Redesigning a minibinder against TsaB

The target was TsaB from Deinococcales, the type 1 dimerization subunit of the tRNA (adenosine(37)-N6)-threonylcarbamoyltransferase complex.

Target sequence: MLTLALDTATPDLSLALVTPQGTFSYCERLERLHAQRIALETEQLFSHAGLPFRASRLVVGVGPGSYTGVRVAASYALGLARAWNAEVLGVSTLMAMAAAHEGRVGVTLDARRGNVYAGLYEVKEGQVVSTLIPDGKHPLVDFQAQVEAAGGTLLPNARVTGKMLALLADQHGVRDWKLHYL

Starting binder sequence: MDDEIEKFLIELASILPRIIQYIEDEDPEGTREALKEYREALEKADKDPDKSLRKKIKKTVEKLEEFLESLEER

Modelled complex:
């Protein structure tokens, strides 16, 4: 089974191709170039893996995040899914940020004007075992206080990688996903 | 196909994100170029003699356009 994971909700273009032999990743900060680069970089990922341009499963970061950004990966993934007759699963972008760490992990993504998109998750061995504060939009100061009160650690610079999206897909992937417009 | 259908649908998939980004960036030159690519791809598919291929493409395009419309309601 080949899984392609894509997230454009953050300033990074985050891609991964998960194969039985290993994971091929791309994660670069592109700011506003996601739409221009997503197809090229995805095709390069398959080329570097030495694989035909086809996957049976797609995993999309649904945000929350950049309004324009979340739609870039979603539209590309839906188009590819039609071409490949592949399933598409949605995963929270914030959850994927947290899953790379251990314990009670608070993650944030800038939502401008002193606000953040944020969530607090309990993570054990790369699995999100519970959600302590669901995805939401908060003043940063308020969210910091909530994380501290819950005994968690705030990671203000966490990144989402395609590998983490793919890792979460089996337990947290949703077929009838919608974009998180918070 | 199914290879011809797949190749066409991959081409469409690569165009849609650019249309979204250019419209939202208020980049009329980028928008015009991406829309031109989209129209040219559809015209090529509509000329294909295989009726089954044309029907499958039409259905897929309808679903993708419905998705795009749902995004633009925001």
């Amino acid at each position: 089974m080949l899984t392609l994971a894509l997230d454009t909700a953050t300033p990074d273009l985050s891609l991964a191709l998960v194969t039985p032999q290993g994971t091929f990743s791309y994660c670069e900060r592109l700011e506003r170039l996601h739409a221009q680069r997503i197809a090229l970089e995805t095709e390069q990922l398959f080329s570097h893996a030495g694989l035909p341009f086809r996957a049976s499963r797609l995993v999309v970061g649904v945000g929350p995040g950049s309004y324009t950004g979340v739609r870039v990966a979603a539209s590309y993934a839906l188009g590819l899914a039609r071409a490949w007759n592949a399933e598409v699963l949605g995963v929270s972008t914030l959850m994927a940020m947290a899953a790379a760490h251990e314990g009670r992990v608070g993650v944030t993504l800038d939502a401008r004007r002193g606000n953040v998109y944020a969530g607090l998750y309990e993570v054990k061995e790369g699995q999100v075992v519970s959600t302590l504060i669901p995805d939401g939009k908060h003043p940063l100061v308020d969210f910091q206080a909530q994380v501290e009160a819950a005994g968690g650690t705030l990671l203000p610079n966490a990144r989402v990688t395609g590998k983490m999206l793919a890792l979460l897909a089996d337990q947290h992937g949703v077929r009838d996903w919608k974009l998180h417009y918070l | 196909m199914d290879d011809e259908i797949e190749k066409f649908l991959i081409e469409l998939a690569s165009i849609l994100p650019r249309i979204i980004q250019y419209i939202e960036d208020e980049d009329p030159e980028g928008t015009r170029e991406a829309l031109k690519e989209y129209r040219e791809a559809l015209e090529k598919a509509d000329k294909d003699p295989d009726k089954s291929l044309r029907k499958k493409i039409k259905k897929t395009v309808e679903k993708l356009e419905e998705f795009l419309e749902s995004l633009e309601e925001r």

All structures and changes in binding described here were predicted by computation, and none was measured.

Our model suggested that the first mutant, E24D+L71V+R74H, enhanced recognition of the target. In the binder's first helix, the shorter Asp24 kept the hydrogen bond to target Thr68 and the salt bridge to target Arg71. In the third helix, Val71 gave up a backbone hydrogen bond to that arginine and lightly touched target Leu179 and Tyr181. At the binder's tail, His74 still lay against target Tyr67 and Tyr181 and added a hydrogen bond to Tyr67. No single swap could be credited, and all three were carried forward in the template, the best design so far.

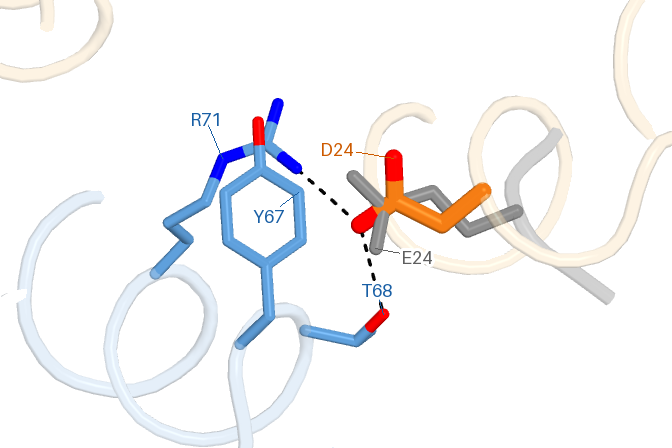
The E24D swap beside target Tyr67, Thr68 and Arg71, with the old side chain in gray, the new one in orange and target residues in blue. Each close-up shows one of several predicted models, with close polar atoms joined by dashes; the description keeps to bonds found in a majority of the models.

The complex formed with P17Y+F67L+H74F was predicted to be far looser than with the template. Binder Pro17 had nestled among target Ala35, Ile38, Val72 and Tyr76, while Phe67 had rested on target Leu78 and His74 had hydrogen-bonded to target Tyr67. The mutant could not be placed reliably on the target. Tyrosine may have been too bulky for the proline's site, but the other swaps could also have contributed. The template was kept.

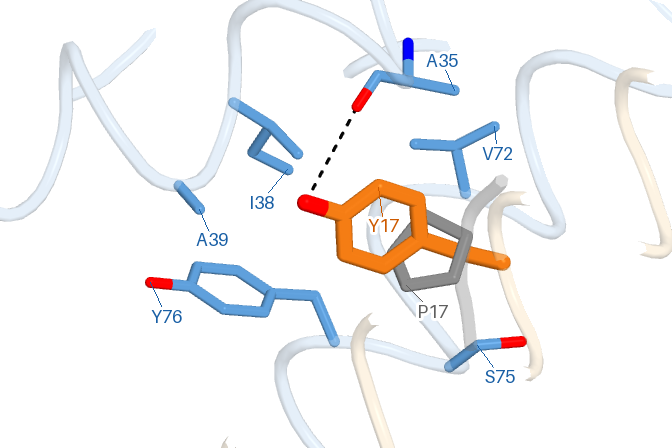
The P17Y swap among target Ala35, Ile38, Ala39, Val72, Ser75 and Tyr76.

The expected effect of P17A on affinity was strongly detrimental. Even alone, this swap in the first helix left no dependable bound structure, and it was discarded. Alanine normally suits a helix better than proline, but neither it nor tyrosine had served here. The proline ring probably fitted its nonpolar site closely, or shaped the helix in a way the interface required.

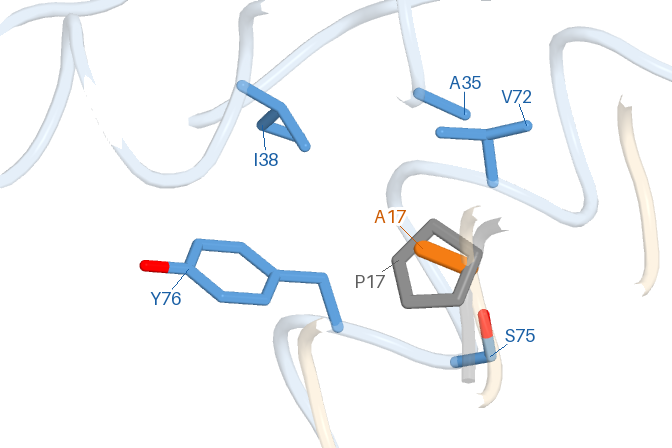
The P17A swap among target Ala35, Ile38, Val72, Ser75 and Tyr76.

R18Y was a large predicted loss for binding. Binder Arg18, next to the proline, had leaned on target Ala35, and with tyrosine the binding arrangement became uncertain. A rigid ring may have fitted poorly where a flexible, charged chain had lain, although so modest a contact hardly explained the size of the loss. Arg18 stayed.

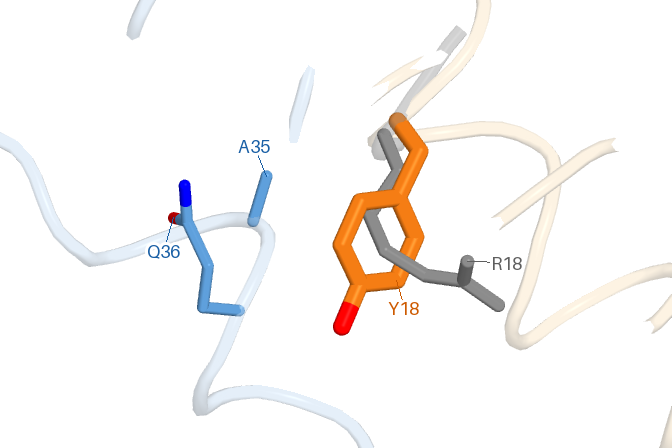
The R18Y swap beside target Ala35 and Gln36.

Once K63E was made, the binder was expected to grip the target more tightly than the template did. Lys63, in the third helix, had lain against target Arg82, putting two positive charges together. Glu63 only grazed that arginine, so the benefit plausibly came from replacing repulsion with attraction. Farther along, binder Val71 gained a backbone-to-backbone hydrogen bond with target Leu179. This mutant became the template.

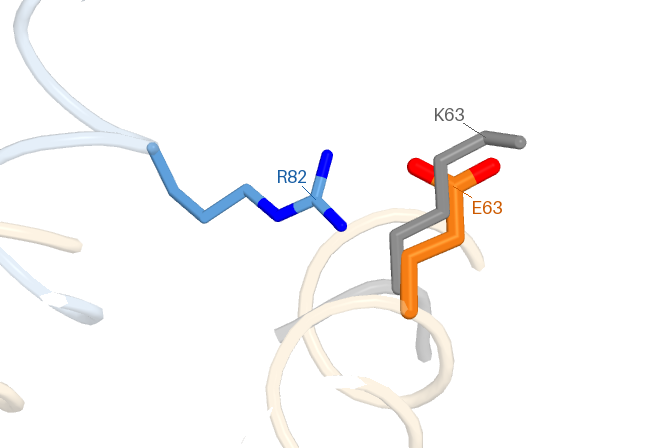
The K63E swap beside target Arg82.

The model suggested that S70E did not appreciably affect recognition of the target. Ser70, late in the third helix, had formed a backbone hydrogen bond with target Lys178. Glu70 made only slight contact with that lysine despite its opposite charge, and the bond between binder Val71 and target Leu179 disappeared. Any attraction may have been offset by these losses, and the swap was not retained.

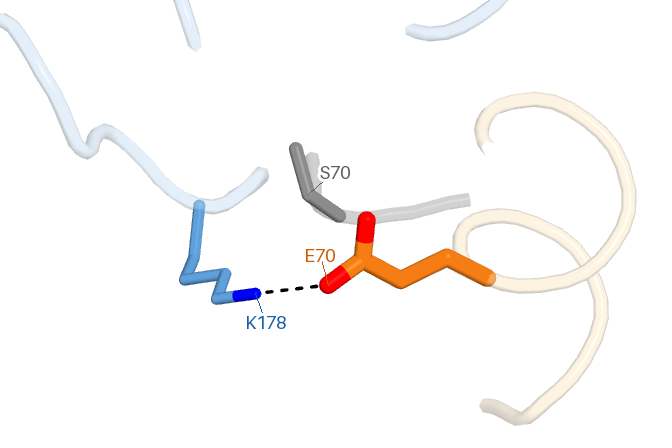
The S70E swap near target Lys178, with the old binder laid onto the new pose.

With A13G, the modelled complex was likely looser than with the template. Ala13, in the first helix, had fitted against target Tyr76, Gly79 and Leu80, whereas glycine merely brushed Tyr76 and Gly79. Binder Gln21 also lost contact with target Thr68. The alanine's methyl group apparently filled a shallow hollow, and glycine may also have made the helix less stable. Ala13 was kept.

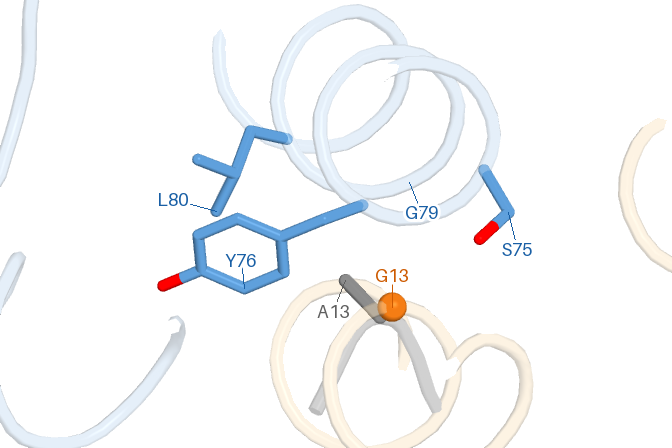
The A13G swap facing target Ser75, Tyr76, Gly79 and Leu80.

The computed effect of F67M on affinity was beneficial. In the third helix, Met67 lay against the same target residues as the phenylalanine had, Leu78 and Arg82, while binder Val71 now settled onto target Leu179. Methionine is hydrophobic but more flexible than an aromatic ring, and it may have let the end of the helix seat more closely. The swap joined the template.

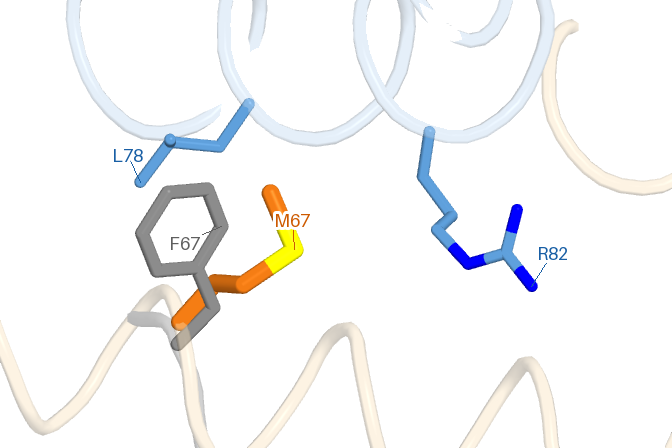
The F67M swap against target Leu78 and Arg82.

E6A+I20V+S70E was a predicted loss for binding. Near the start of the first helix, Glu6 had formed a salt bridge with target Arg54 and rested on target Ala83 and Trp84, but alanine reached only Ala83. Binder Val20 kept the isoleucine's contact with target Arg71, and Glu70 this time preserved the backbone hydrogen bond to target Lys178. The lost contacts pointed to E6A, though this mutant could not establish the cause. The template was unchanged.

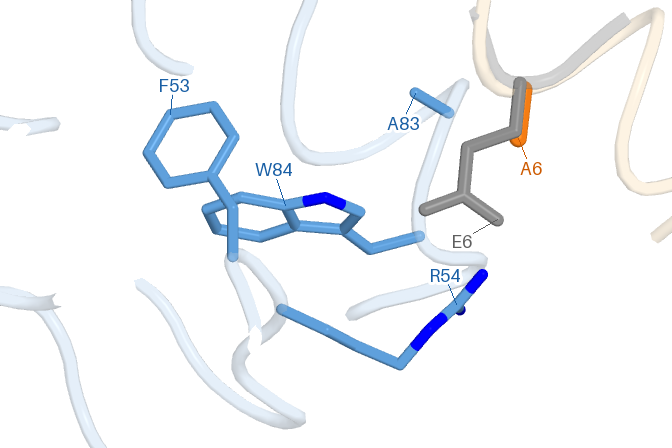
The E6A swap near target Phe53, Arg54, Ala83 and Trp84.

With I20V alone, the binder was predicted to hold the target about as tightly as the template did. Valine is one carbon smaller than isoleucine but similarly branched, and it still met target Arg71. The swap was not adopted. Since S70E had also been neutral, albeit on an earlier template, E6A became the likeliest cause of the preceding loss.

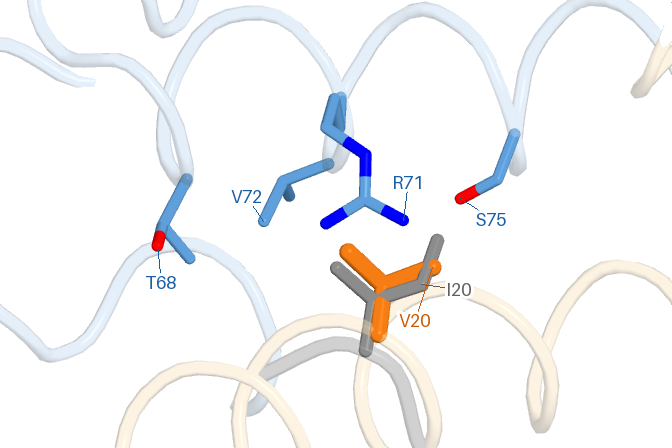
The I20V swap near target Thr68, Arg71, Val72 and Ser75.

Our model indicated that E63L+L68R+E72D severely hindered recognition of the target. In the template's third helix, Glu63 by now formed a salt bridge with target Arg82, Glu72 formed one with target Arg71, and Leu68 lay on target Ser75 and Leu78. None of the replacements held a stable contact. Binder Thr60 also left target Arg82, and Leu64 left target Leu78 and Gly79, suggesting that the helix had pulled away. Removing one acid, shortening another and putting a charge on a hydrophobic face could each have contributed. All three swaps were dropped.

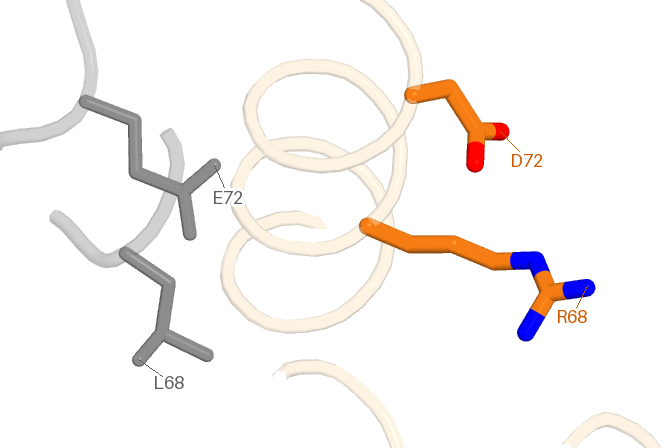
The E72D and L68R swaps, with the old binder laid onto the new pose and no target residue close enough to be drawn.

The complex bearing P49L was expected to be much looser than that of the template. Position 49 lay in a binder loop, and neither residue there made lasting contact with the target. Binder Gln21 even gained a hydrogen bond to the backbone of target Arg32, so the contacts did not explain the result. Proline may have stiffened the loop and helped to position the helices. Pro49 remained.

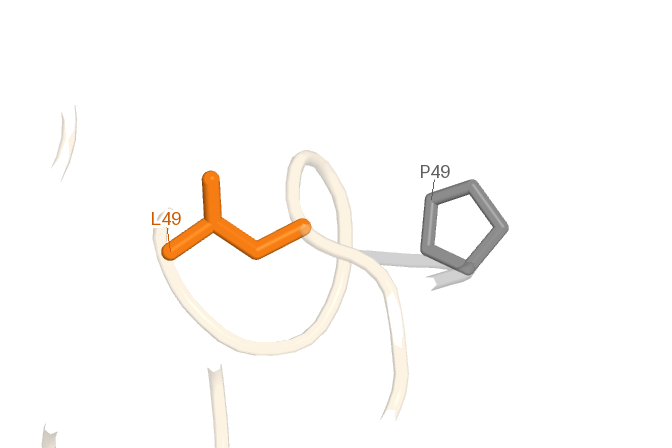
The P49L swap, with the old binder laid onto the new pose and no target residue near enough to be shown.

For A13P, the predicted effect on affinity was highly detrimental. The snug contact of binder Ala13 with target Tyr76, Gly79 and Leu80 gave way to a complex that could not be modelled with confidence. Proline lacks the amide hydrogen needed within a helix, and it may have distorted this one or crowded the target. Like glycine, it was passed over for alanine, which was both small and favorable to a helix.

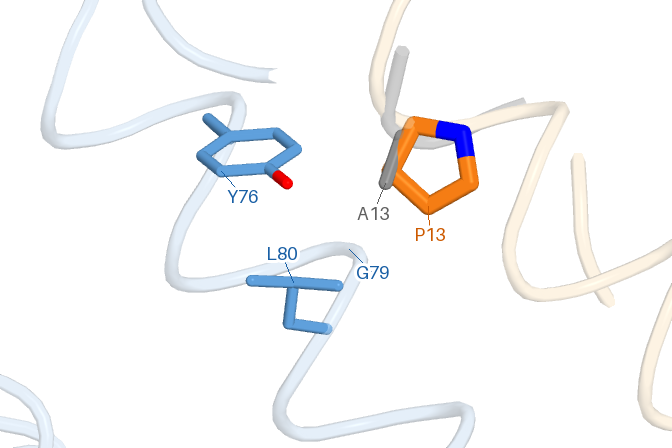
The A13P swap facing target Tyr76, Gly79 and Leu80.

S14A was binding-neutral in the prediction. Serine and alanine at this first-helix position both skimmed target Ala39 and Tyr76, so the hydroxyl group seemed to contribute little. The template kept Ser14.

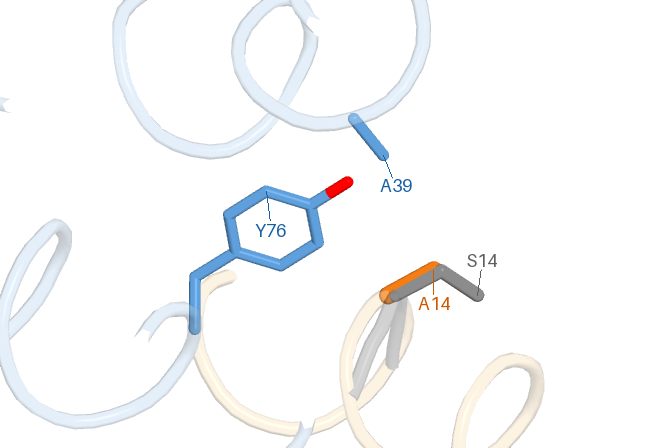
The S14A swap near target Ala39 and Tyr76.

After H74R, which restored the binder's original terminal residue, the expected grip on the target was about the same as the template's. His74 by this stage only brushed target Lys178 and Leu179. Arg74 found no consistent partner, while binder Glu73 came to rest on target Tyr181. The histidine thus appeared dispensable in this template, but with nothing gained it was left in place.

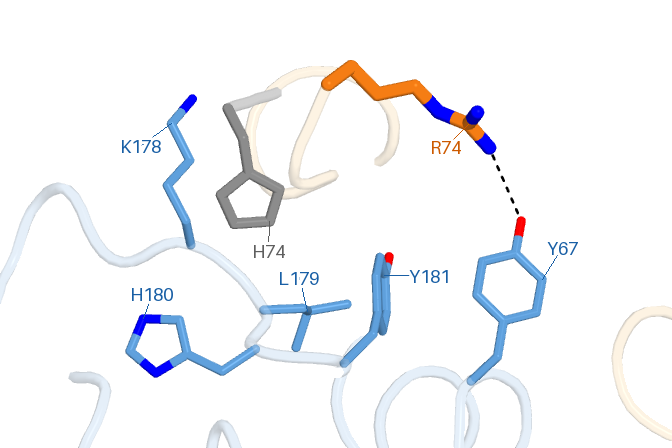
The H74R swap near target Tyr67, Lys178, Leu179, His180 and Tyr181.

The model suggested that R18T hindered recognition of the target. Binder Arg18 had extended across target Ala35 and Gln36, whereas the short, branched threonine reached only Ala35. Taken with R18Y, this implied that the position favored a long, flexible side chain, although a role for the charge could not be excluded. The swap was rejected.

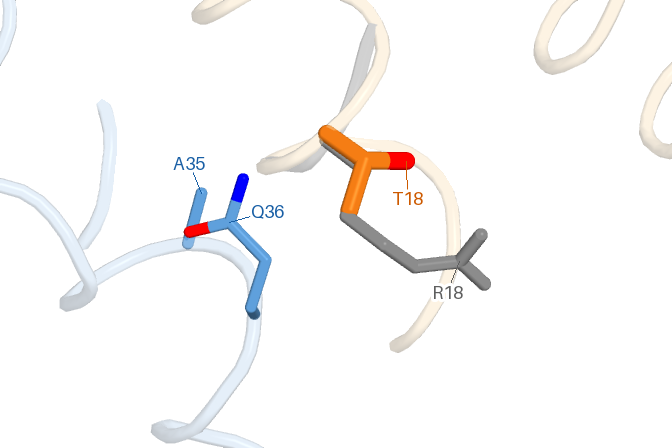
The R18T swap beside target Ala35 and Gln36.

The best design overall was therefore the template carrying E24D+K63E+F67M+L71V+R74H. It was predicted to bind far better than the starting design, and its interface was modelled with confidence.

Final binder sequence: MDDEIEKFLIELASILPRIIQYIDDEDPEGTREALKEYREALEKADKDPDKSLRKKIKKTVEELEEMLESVEEH

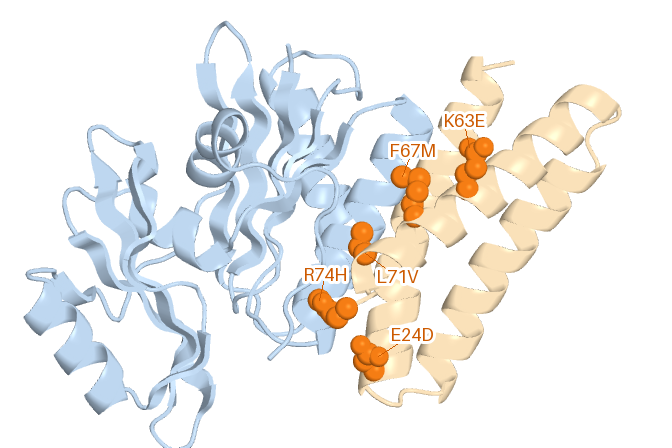
The whole final complex, with the target in pale blue, the binder in pale orange and the side chains that differ from the start as orange spheres.

The predictions favored a binder that laid two helices against this target. On the first, they favored close-fitting residues: Ala13 against target Tyr76, Gly79 and Leu80, and Pro17 among target Ala35, Ile38, Val72 and Tyr76, with the long Arg18 reaching target Gln36. On the third, they favored a hydrophobic face of Leu64, Met67, Leu68 and Val71 around target Leu78, with methionine preferred to phenylalanine and the Val71 backbone bonded to target Leu179.

Around this core, acidic binder residues met the target's arginines: Glu6 with Arg54, Asp24 and Glu72 with Arg71, Asp25 with Arg32, and Glu63 with Arg82. Only at position 63 was the value of an acid shown by a single swap. Binder positions 14, 20, 70 and 74 each tolerated an alternative without predicted benefit. The predictions argued against glycine or proline at 13, replacing Pro17 or the loop residue Pro49, tyrosine or threonine at 18, and a positive charge facing target Arg82. Less directly, they also argued against removing the interface acids or placing a charge on the hydrophobic face.